# Reading a minibinder interface, swap by swap

The target is small ribosomal subunit protein uS9 from Methanosarcina acetivorans.

Target sequence: MVKVVNSSGKHKTATARATVMKGTGKVRINKIPLELYTPELAMMKISEPLLIAGNDVVSGLDINVDVRGGGIIGQANAVRTAVARGIVEWTNDTAIRDNFAAYDRNLLVSDSRQKESKNFGGPGARAKYQKSYR

Starting minibinder: VHRPFDYLHMEYIIKKLIRELERKLKNGDWSSKRRKKEQRETKKPVFLYKKLGKIIKKKRKKGEAEDAAERSGLHHHH

The predicted pose of the binder on its target:
């Protein structure tokens, strides 16, 4: 009946949880409307997934984010990831996911690499690390 | 009352931020290693926000062209 998507994002010590539901395009971070969120760099970081997803998508959603920890920019990074993941899950649209990844690879990935898991990718014949050989 | 996310206002903000960051790049002293790191960290958002502005501009122009075609050209077409 009522669709609700919950998503999360992390950046260093900042943790964000986004709740996406049907609505009229209202976005809040810790109960602060996005358009009042300061500084403008933080507000813009959070707006990135909204702008890429498009007005057609965002105008039908309400997004509420709870964020704690870290500083203002770290929180904005965590929030942007939580929002991007929430929109992808809400729409289940691979084009939107691809557009996010094409814009900034870190948009969909929580920046928790520094706390890494041990068995994250597992070793393997793929460039170890999928990355450069080396 | 909290108003919905405003695409036109955000497009304005993007251009404003790009201009501010570019002014910082032009006026800053980037000669030391620490300053060069700061320079790279300032260039990255400029690059991303220019990319973002291009994405938004494409979406806006596409919508405008579709609206114009629907209204003017083929109202009861032929």
């Amino acid at each position: 009946m009522v669709k609700v998507v919950n998503s999360s994002g992390k950046h260093k010590t900042a943790t964000a949880r986004a709740t996406v539901m049907k609505g009229t395009g209202k976005v809040r971070i810790n109960k602060i409307p996005l358009e009042l969120y300061t500084p403008e760099l933080a507000m813009m970081k959070i707006s990135e997934p909204l702008l890429i997803a498009g007005n057609d998508v965002v105008s039908g959603l309400d997004i509420n984010v709870d964020v704690r920890g870290g500083g203002i920019i770290g929180q904005a990074n965590a929030v942007r990831t939580a929002v991007a993941r929430g929109i992808v899950e809400w729409t289940n649209d691979t084009a939107i996911r691809d557009n996010f990844a094409a814009y900034d690879r870190n948009l969909l990935v929580s920046d928790s690499r520094q706390k890494e898991s041990k068995n994250f990718g597992g070793p393997g014949a793929r460039a170890k690390y999928q990355k450069s050989y080396r | 009352v909290h108003r919905p996310f405003d695409y036109l206002h955000m497009e304005y903000i993007i251009k404003k931020l790009i201009r501010e960051l570019e002014r910082k790049l032009k006026n800053g002293d980037w000669s030391s290693k620490r300053r060069k790191k700061e320079q790279r960290e300032t260039k990255k958002p400029v690059f991303l926000y220019k990319k973002l502005g291009k994405i938004i501009k494409k979406k806006r122009k596409k919508g405008e062209a579709e609206d114009a075609a629907e209204r003017s050209g083929l109202h009861h077409h032929h």

All structures here are computed, and the effects on binding are estimates drawn from them that no experiment has tested.

## The two helices

What happens when the binder takes F5Q in its N-terminal loop and L52Y in helix 2?

Prediction: The candidate ranks far worse than the start, which remains the current lead. Binder Phe5 lay against target Leu34, Leu50, Leu51 and Val58, and binder Leu52 against target Glu48, Leu51, Ile52 and Tyr103. More polar side chains may suit these largely greasy surfaces poorly, but the candidate cannot be placed reliably.

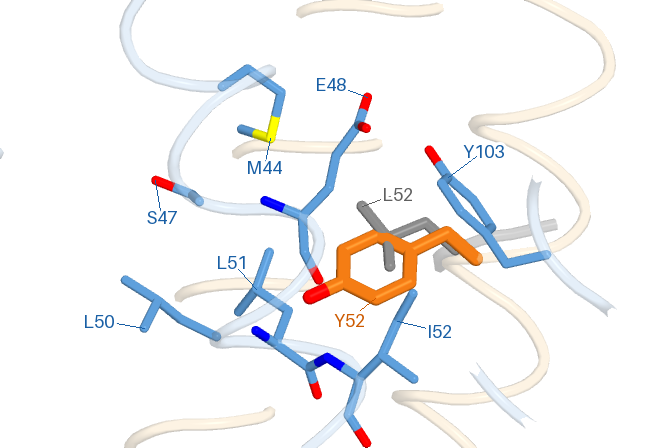
L52Y overlaid on the earlier pose near target Glu48, Leu51, Ile52 and Tyr103, with the old side chain gray, the new one orange and target residues blue. Each close-up shows one of several predicted models, with close polar atoms joined by dashes; the description keeps to bonds found in a majority of the models.

How does the binder fare with M10L in helix 1 and Y49R in helix 2?

Prediction: This pair is computed to be strongly unfavorable and is dropped. Binder Met10 touched target Met43, Met44 and Leu51, while binder Tyr49 covered target Leu41 and Met44. No dependable pose emerges, though a charged arginine could be costly on that nonpolar patch.

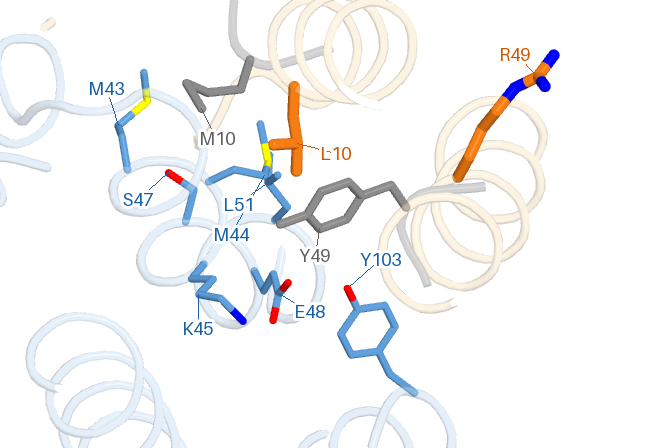
M10L and Y49R overlaid on the earlier pose, near target Met43, Met44, Lys45 and Glu48.

What about Y49N with K51H, both in helix 2?

Prediction: It ranks worse, so the current lead stands. Binder Lys51 leaned on target Tyr103 and hydrogen-bonded to the backbone there and at Ala102. Histidine may lack that reach, and asparagine offers less surface than the binder's Tyr49 ring, but the new arrangement is uncertain.

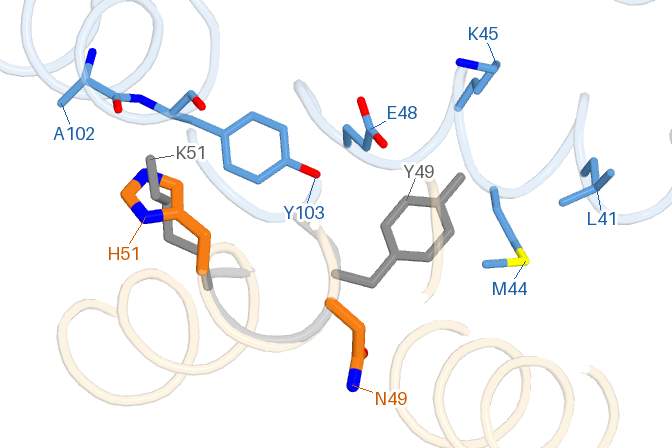
K51H and Y49N with target Leu41, Met44, Ala102 and Tyr103.

Suppose helix 1 takes K16N and helix 2 takes L52I: what follows?

Prediction: Together they are predicted to be harmful, and neither is kept. Binder Lys16 formed a salt bridge with target Glu40, which neutral asparagine cannot do. Isoleucine branches closer to the backbone than leucine and may fit differently beside target Ile52 and Tyr103. Without a trustworthy pose, either explanation is tentative.

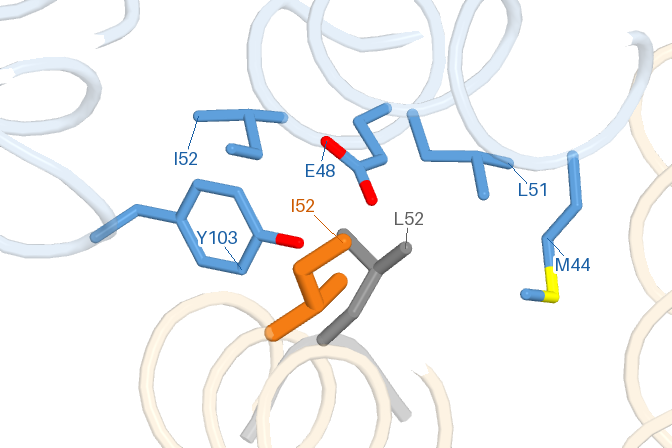
L52I among target Met44, Glu48, Leu51, Ile52 and Tyr103.

## The N-terminal loop and its neighbors

What comes of Y7F in helix 1 together with K59E in helix 2?

Prediction: The candidate ranks about the same and is not adopted. Binder Tyr7 hydrogen-bonded to the target backbone at Leu50, Leu51, Gly54 and Asn55; phenylalanine loses those bonds but still rests there. Binder Lys59 bonded to the backbone of target Ile52 and Ala53, whereas glutamate finds no lasting partner. These bonds appear dispensable.

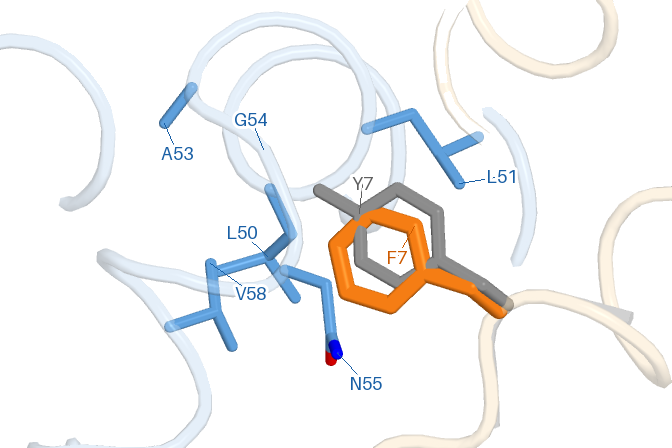
Y7F beside target Leu50, Leu51, Gly54, Asn55 and Val58.

Does R3K, in the binder's loop, make a difference?

Prediction: The swap is computed to be neutral, leaving the current lead in place. Arginine only grazed target Lys26 and Glu35. Lysine keeps the positive charge and brushes the same residues plus Gly25, so little seems to be at stake.

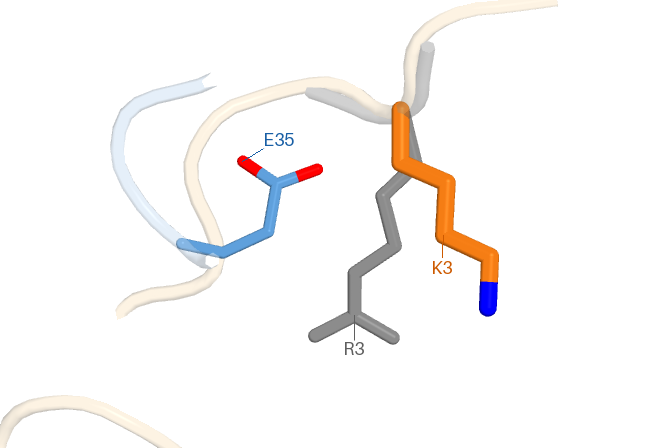
R3K near target Glu35.

How do Y7M and I13L, both in helix 1, compare with the current lead?

Prediction: They are predicted to be harmless but are not carried forward. Binder Met7 lies against target Leu51, Gly54 and Asn55 without tyrosine's hydrogen bonds, again suggesting that nonpolar contact suffices. Binder residue 13 shifts from target Met44 to Met43, trading one methionine for another.

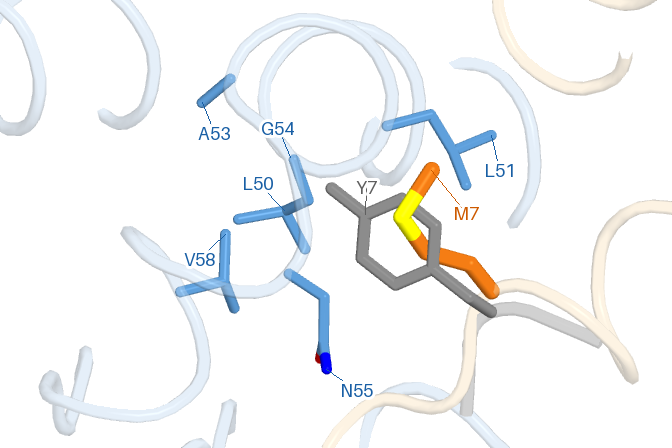
Y7M beside target Leu51, Gly54 and Asn55.

What if the loop takes P4V and helix 1 takes I13R?

Prediction: This candidate ranks better and becomes the current lead. Binder Ile13 touched target Met44; arginine lies along target Met43 and forms a salt bridge with Glu40, using both its hydrocarbon stem and its charged tip. The loop also rearranges. Binder residue 4 moves from target Gly25 to Asn55, Val58 and Ser59, binder Phe5 gains a backbone hydrogen bond to target Asn55, and binder His2 leaves target Lys26, Val27 and Arg28. Either swap could account for the gain.

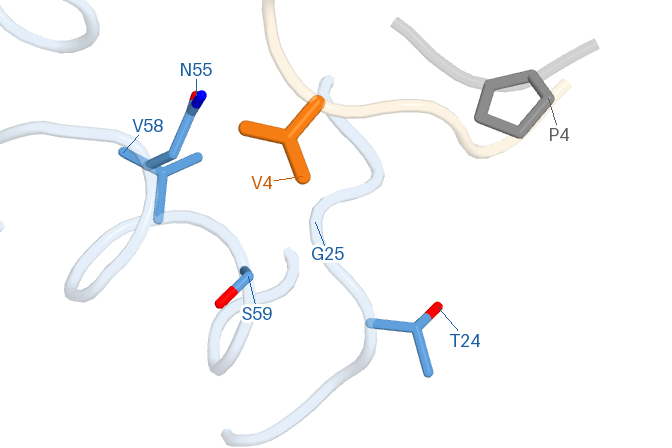
P4V with the earlier binder overlaid on the candidate's pose, near target Gly25, Asn55, Val58 and Ser59.

What does V1Q do at the very tip of the binder?

Prediction: It is computed to be favorable and joins the current lead. Valine had no stable partner, and glutamine only skims target Thr24 and Lys26. A polar residue may suit an exposed terminus, but such faint contacts do not explain the result.

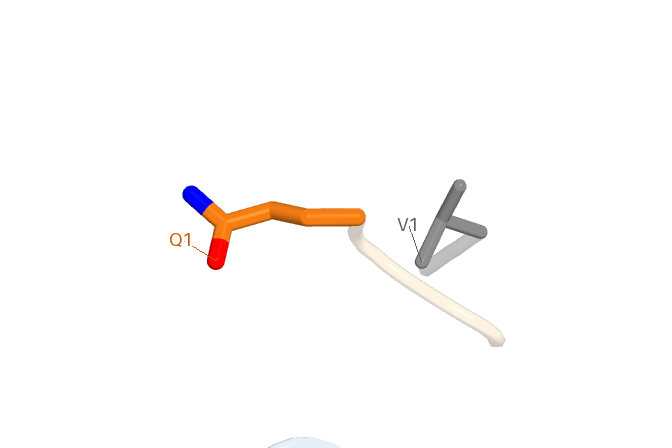
V1Q with the earlier binder overlaid on the candidate's pose and no target residue close enough to draw.

Where do F5I in the loop and R40F in helix 2 leave the design?

Prediction: It ranks about level, and both swaps are set aside. Binder Phe5 contacted target Leu50 and Leu51. Isoleucine meets target Leu51, Gly54, Asn55 and Val58 and preserves the backbone hydrogen bond to Asn55, so a ring seems optional. Binder residue 40 has no steady contact in either form.

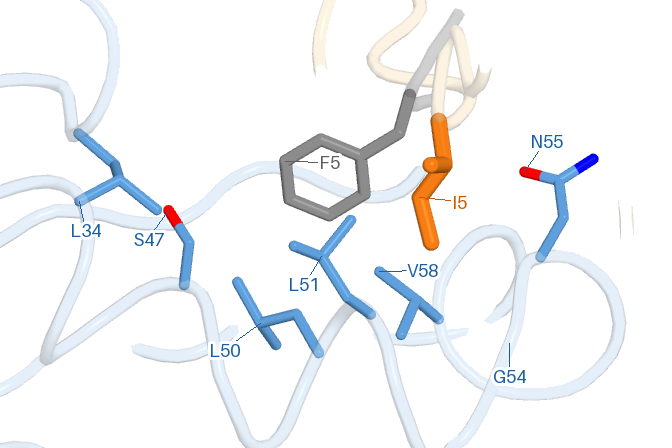
F5I among target Leu50, Leu51, Gly54, Asn55 and Val58.

## The nonpolar center

What is the effect of L17A in helix 1 combined with L52Y in helix 2?

Prediction: The combination is predicted to be very harmful and is discarded. Binder Leu17 spanned target Glu40, Leu41 and Met44, while alanine reaches only Met44. Binder Tyr52 keeps target Leu51, Ile52 and Tyr103 but loses Glu48. The pose shifts, and binder Val4, Phe5 and Tyr7 lose interactions with target Asn55. Too little bulk at one site, too much at the other, or both may be responsible.

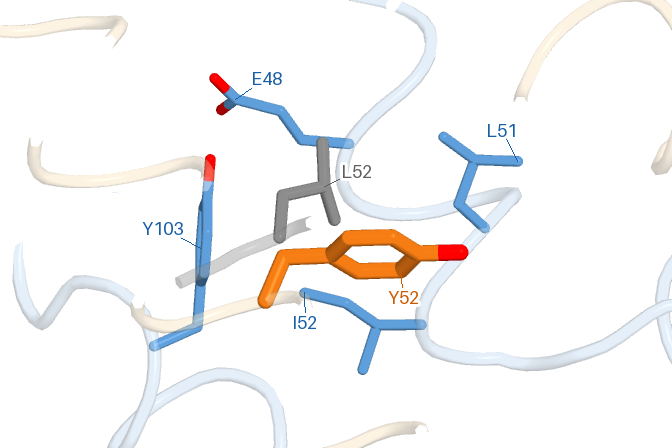
L52Y against target Glu48, Leu51, Ile52 and Tyr103.

And how does helix 2 respond to L48A with L52F?

Prediction: The candidate ranks worse, so both leucines stay. Binder Leu48 rested on target Tyr103 and Asp104, whereas alanine merely brushes Glu48 and Tyr103. Binder Phe52 loses target Glu48, as tyrosine did, and again the binder shifts and gives up hydrogen bonds to target Asn55. The shared pattern suggests that a ring fits awkwardly here.

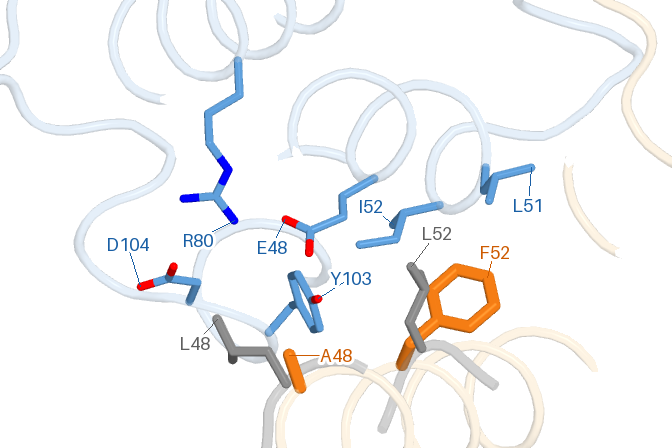
L52F and L48A with target Glu48, Leu51, Ile52, Tyr103 and Asp104.

What should we expect from F5H in the loop with L52A in helix 2?

Prediction: These swaps are computed to be highly unfavorable, and the current lead is unchanged. Binder Phe5 and Leu52 both touched target Leu51. Histidine is more polar and alanine much smaller than the residues they replace, so nonpolar contact probably suffers, although no reliable pose confirms it.

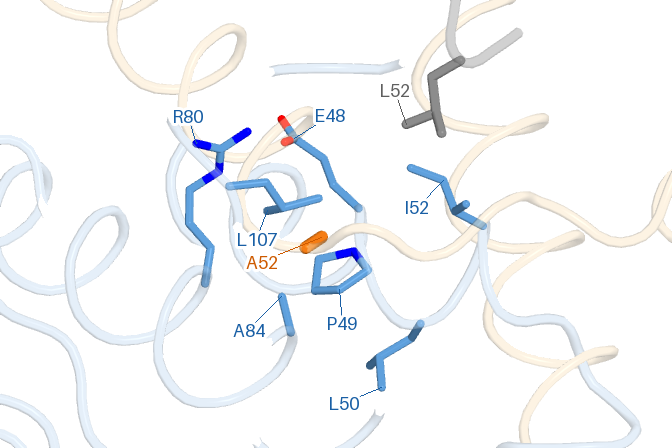
L52A overlaid on the earlier pose, near target Glu48, Pro49, Leu50 and Ile52.

## The polar rim

How does P45N, in helix 2, play out?

Prediction: The swap is predicted to be helpful and enters the current lead. Proline sat against target Leu41; asparagine instead hydrogen-bonds to target Lys45. The gain may come from that bond or from removing proline, which lacks the backbone hydrogen that helices use in their internal bonding.

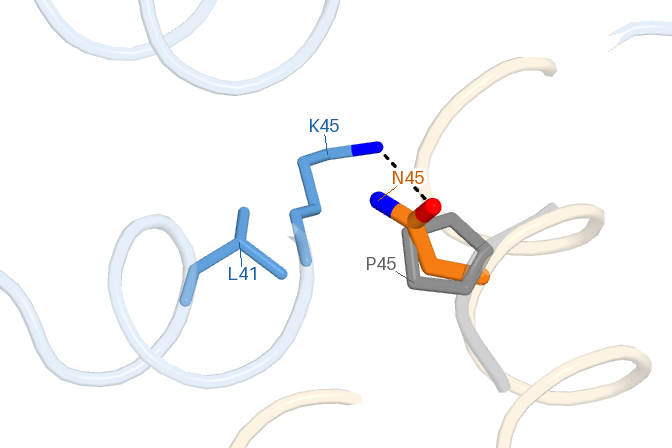
P45N beside target Leu41 and Lys45.

What happens when V4P returns proline to the loop?

Prediction: The ranking is about the same, so valine stays. In the current lead, binder Val4 no longer holds a steady contact, while proline settles against target Asn55, Val58 and Ser59. That added contact brings no clear predicted benefit.

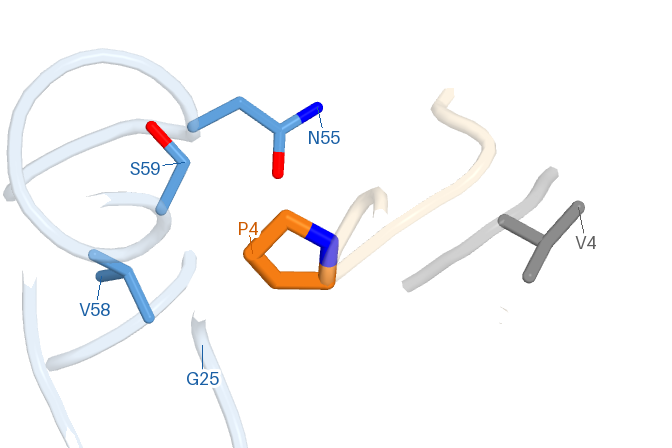
V4P with the earlier binder overlaid on the candidate's pose, near target Gly25, Asn55, Val58 and Ser59.

And if V4P comes with G63Q in helix 2?

Prediction: The pair ranks better, and both swaps pass into the current lead. Binder Pro4 again meets target Asn55, Val58 and Ser59. Where binder Gly63 had no lasting contact, glutamine hydrogen-bonds to target Asn55. Since V4P alone was neutral, G63Q likely supplies the gain, through that bond or a steadier helix. This holds even though binder Glu66 now approaches the similarly charged target Asp56.

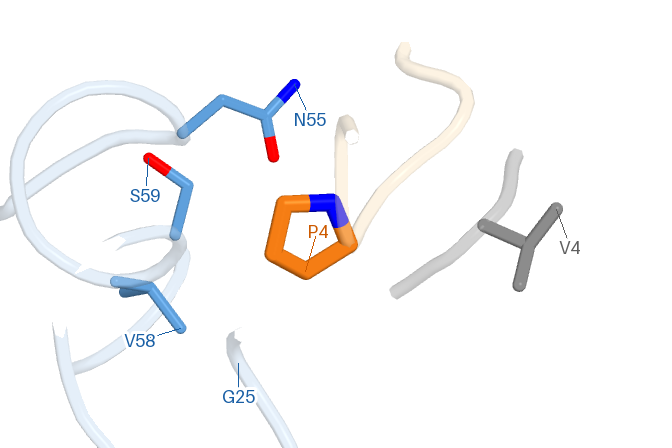
V4P near target Gly25, Asn55, Val58 and Ser59, with the earlier binder superimposed on this candidate's pose.

Does adding a negative charge to helix 2 with Q63E matter?

Prediction: It is predicted to be harmless, with no gain, and glutamine is retained. Both side chains hydrogen-bond to target Asn55. Each can accept a bond from an amide, which may count for more here than charge.

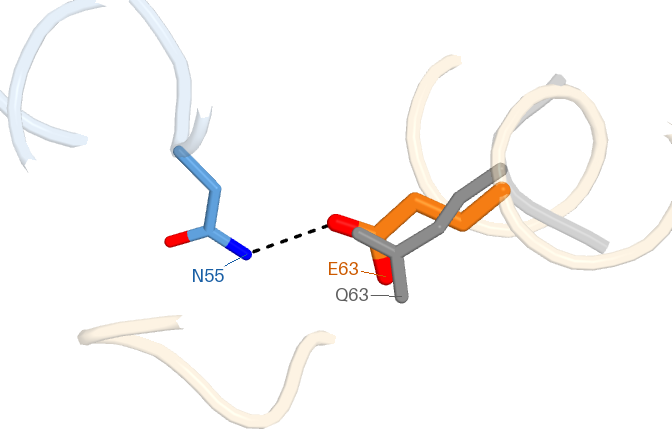
Q63E beside target Asn55.

How does the loop take to P4L?

Prediction: This swap is computed to be neutral, and proline remains. Proline touched target Asn55, Val58 and Ser59. Leucine lies against target Leu50 and Val58 and makes backbone hydrogen bonds to Asn55 and Ser59, while binder His2 loses its bond to target Thr24. The gains and losses may cancel.

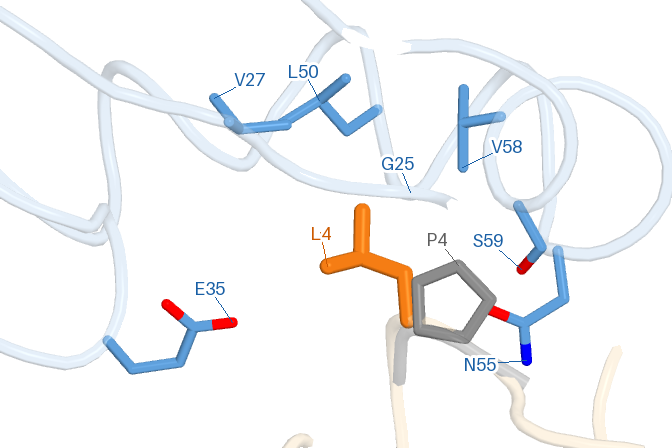
P4L among target Leu50, Asn55, Val58 and Ser59.

## The interface as a whole

The best design overall comes from the candidate pairing V4P with G63Q. It carries V1Q, I13R, P45N and G63Q relative to the start, ranks far better than it, and has a confidently modeled interface.

Final minibinder: QHRPFDYLHMEYRIKKLIRELERKLKNGDWSSKRRKKEQRETKKNVFLYKKLGKIIKKKRKKQEAEDAAERSGLHHHH

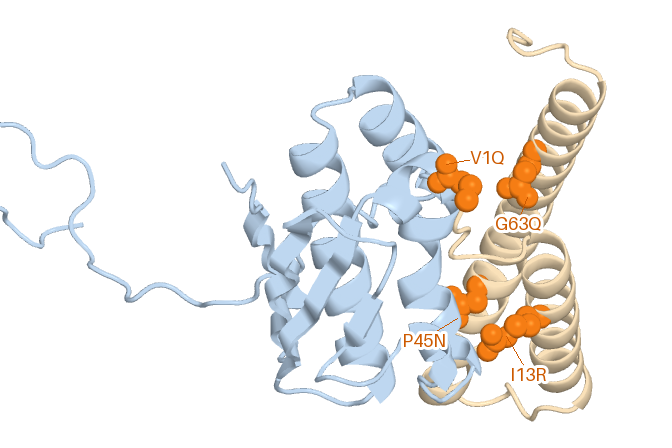
The final complex, with the target pale blue, the binder pale orange and side chains that differ from the start as orange spheres.

So what does this target want? The predictions favor nonpolar cover for target Leu41, Met44, Leu50, Leu51, Ile52 and Tyr103, supplied by binder Phe5, Met10, Ile14, Leu17, Leu48, Tyr49, Leu52 and Ile56. Every candidate that replaces binder Leu52 or Tyr49 ranks lower, though always alongside a second swap. Binder positions 5 and 7 appear to accept other hydrophobic residues, and position 4 tolerates proline, valine or leucine.

Around that center, the predictions favor polar side chains with reach: binder Arg13 toward target Glu40, binder Lys51 toward the target backbone at Ala102 and Tyr103, and glutamine or glutamate at binder position 63 toward target Asn55. They also prefer binder Gln1 and Asn45, though neither has a steady contact in the final model. They argue against resizing or reshaping binder Leu52, trimming binder Leu17 or Leu48 to alanine, and putting strongly polar residues at binder positions 5 and 49, with each warning resting on paired swaps.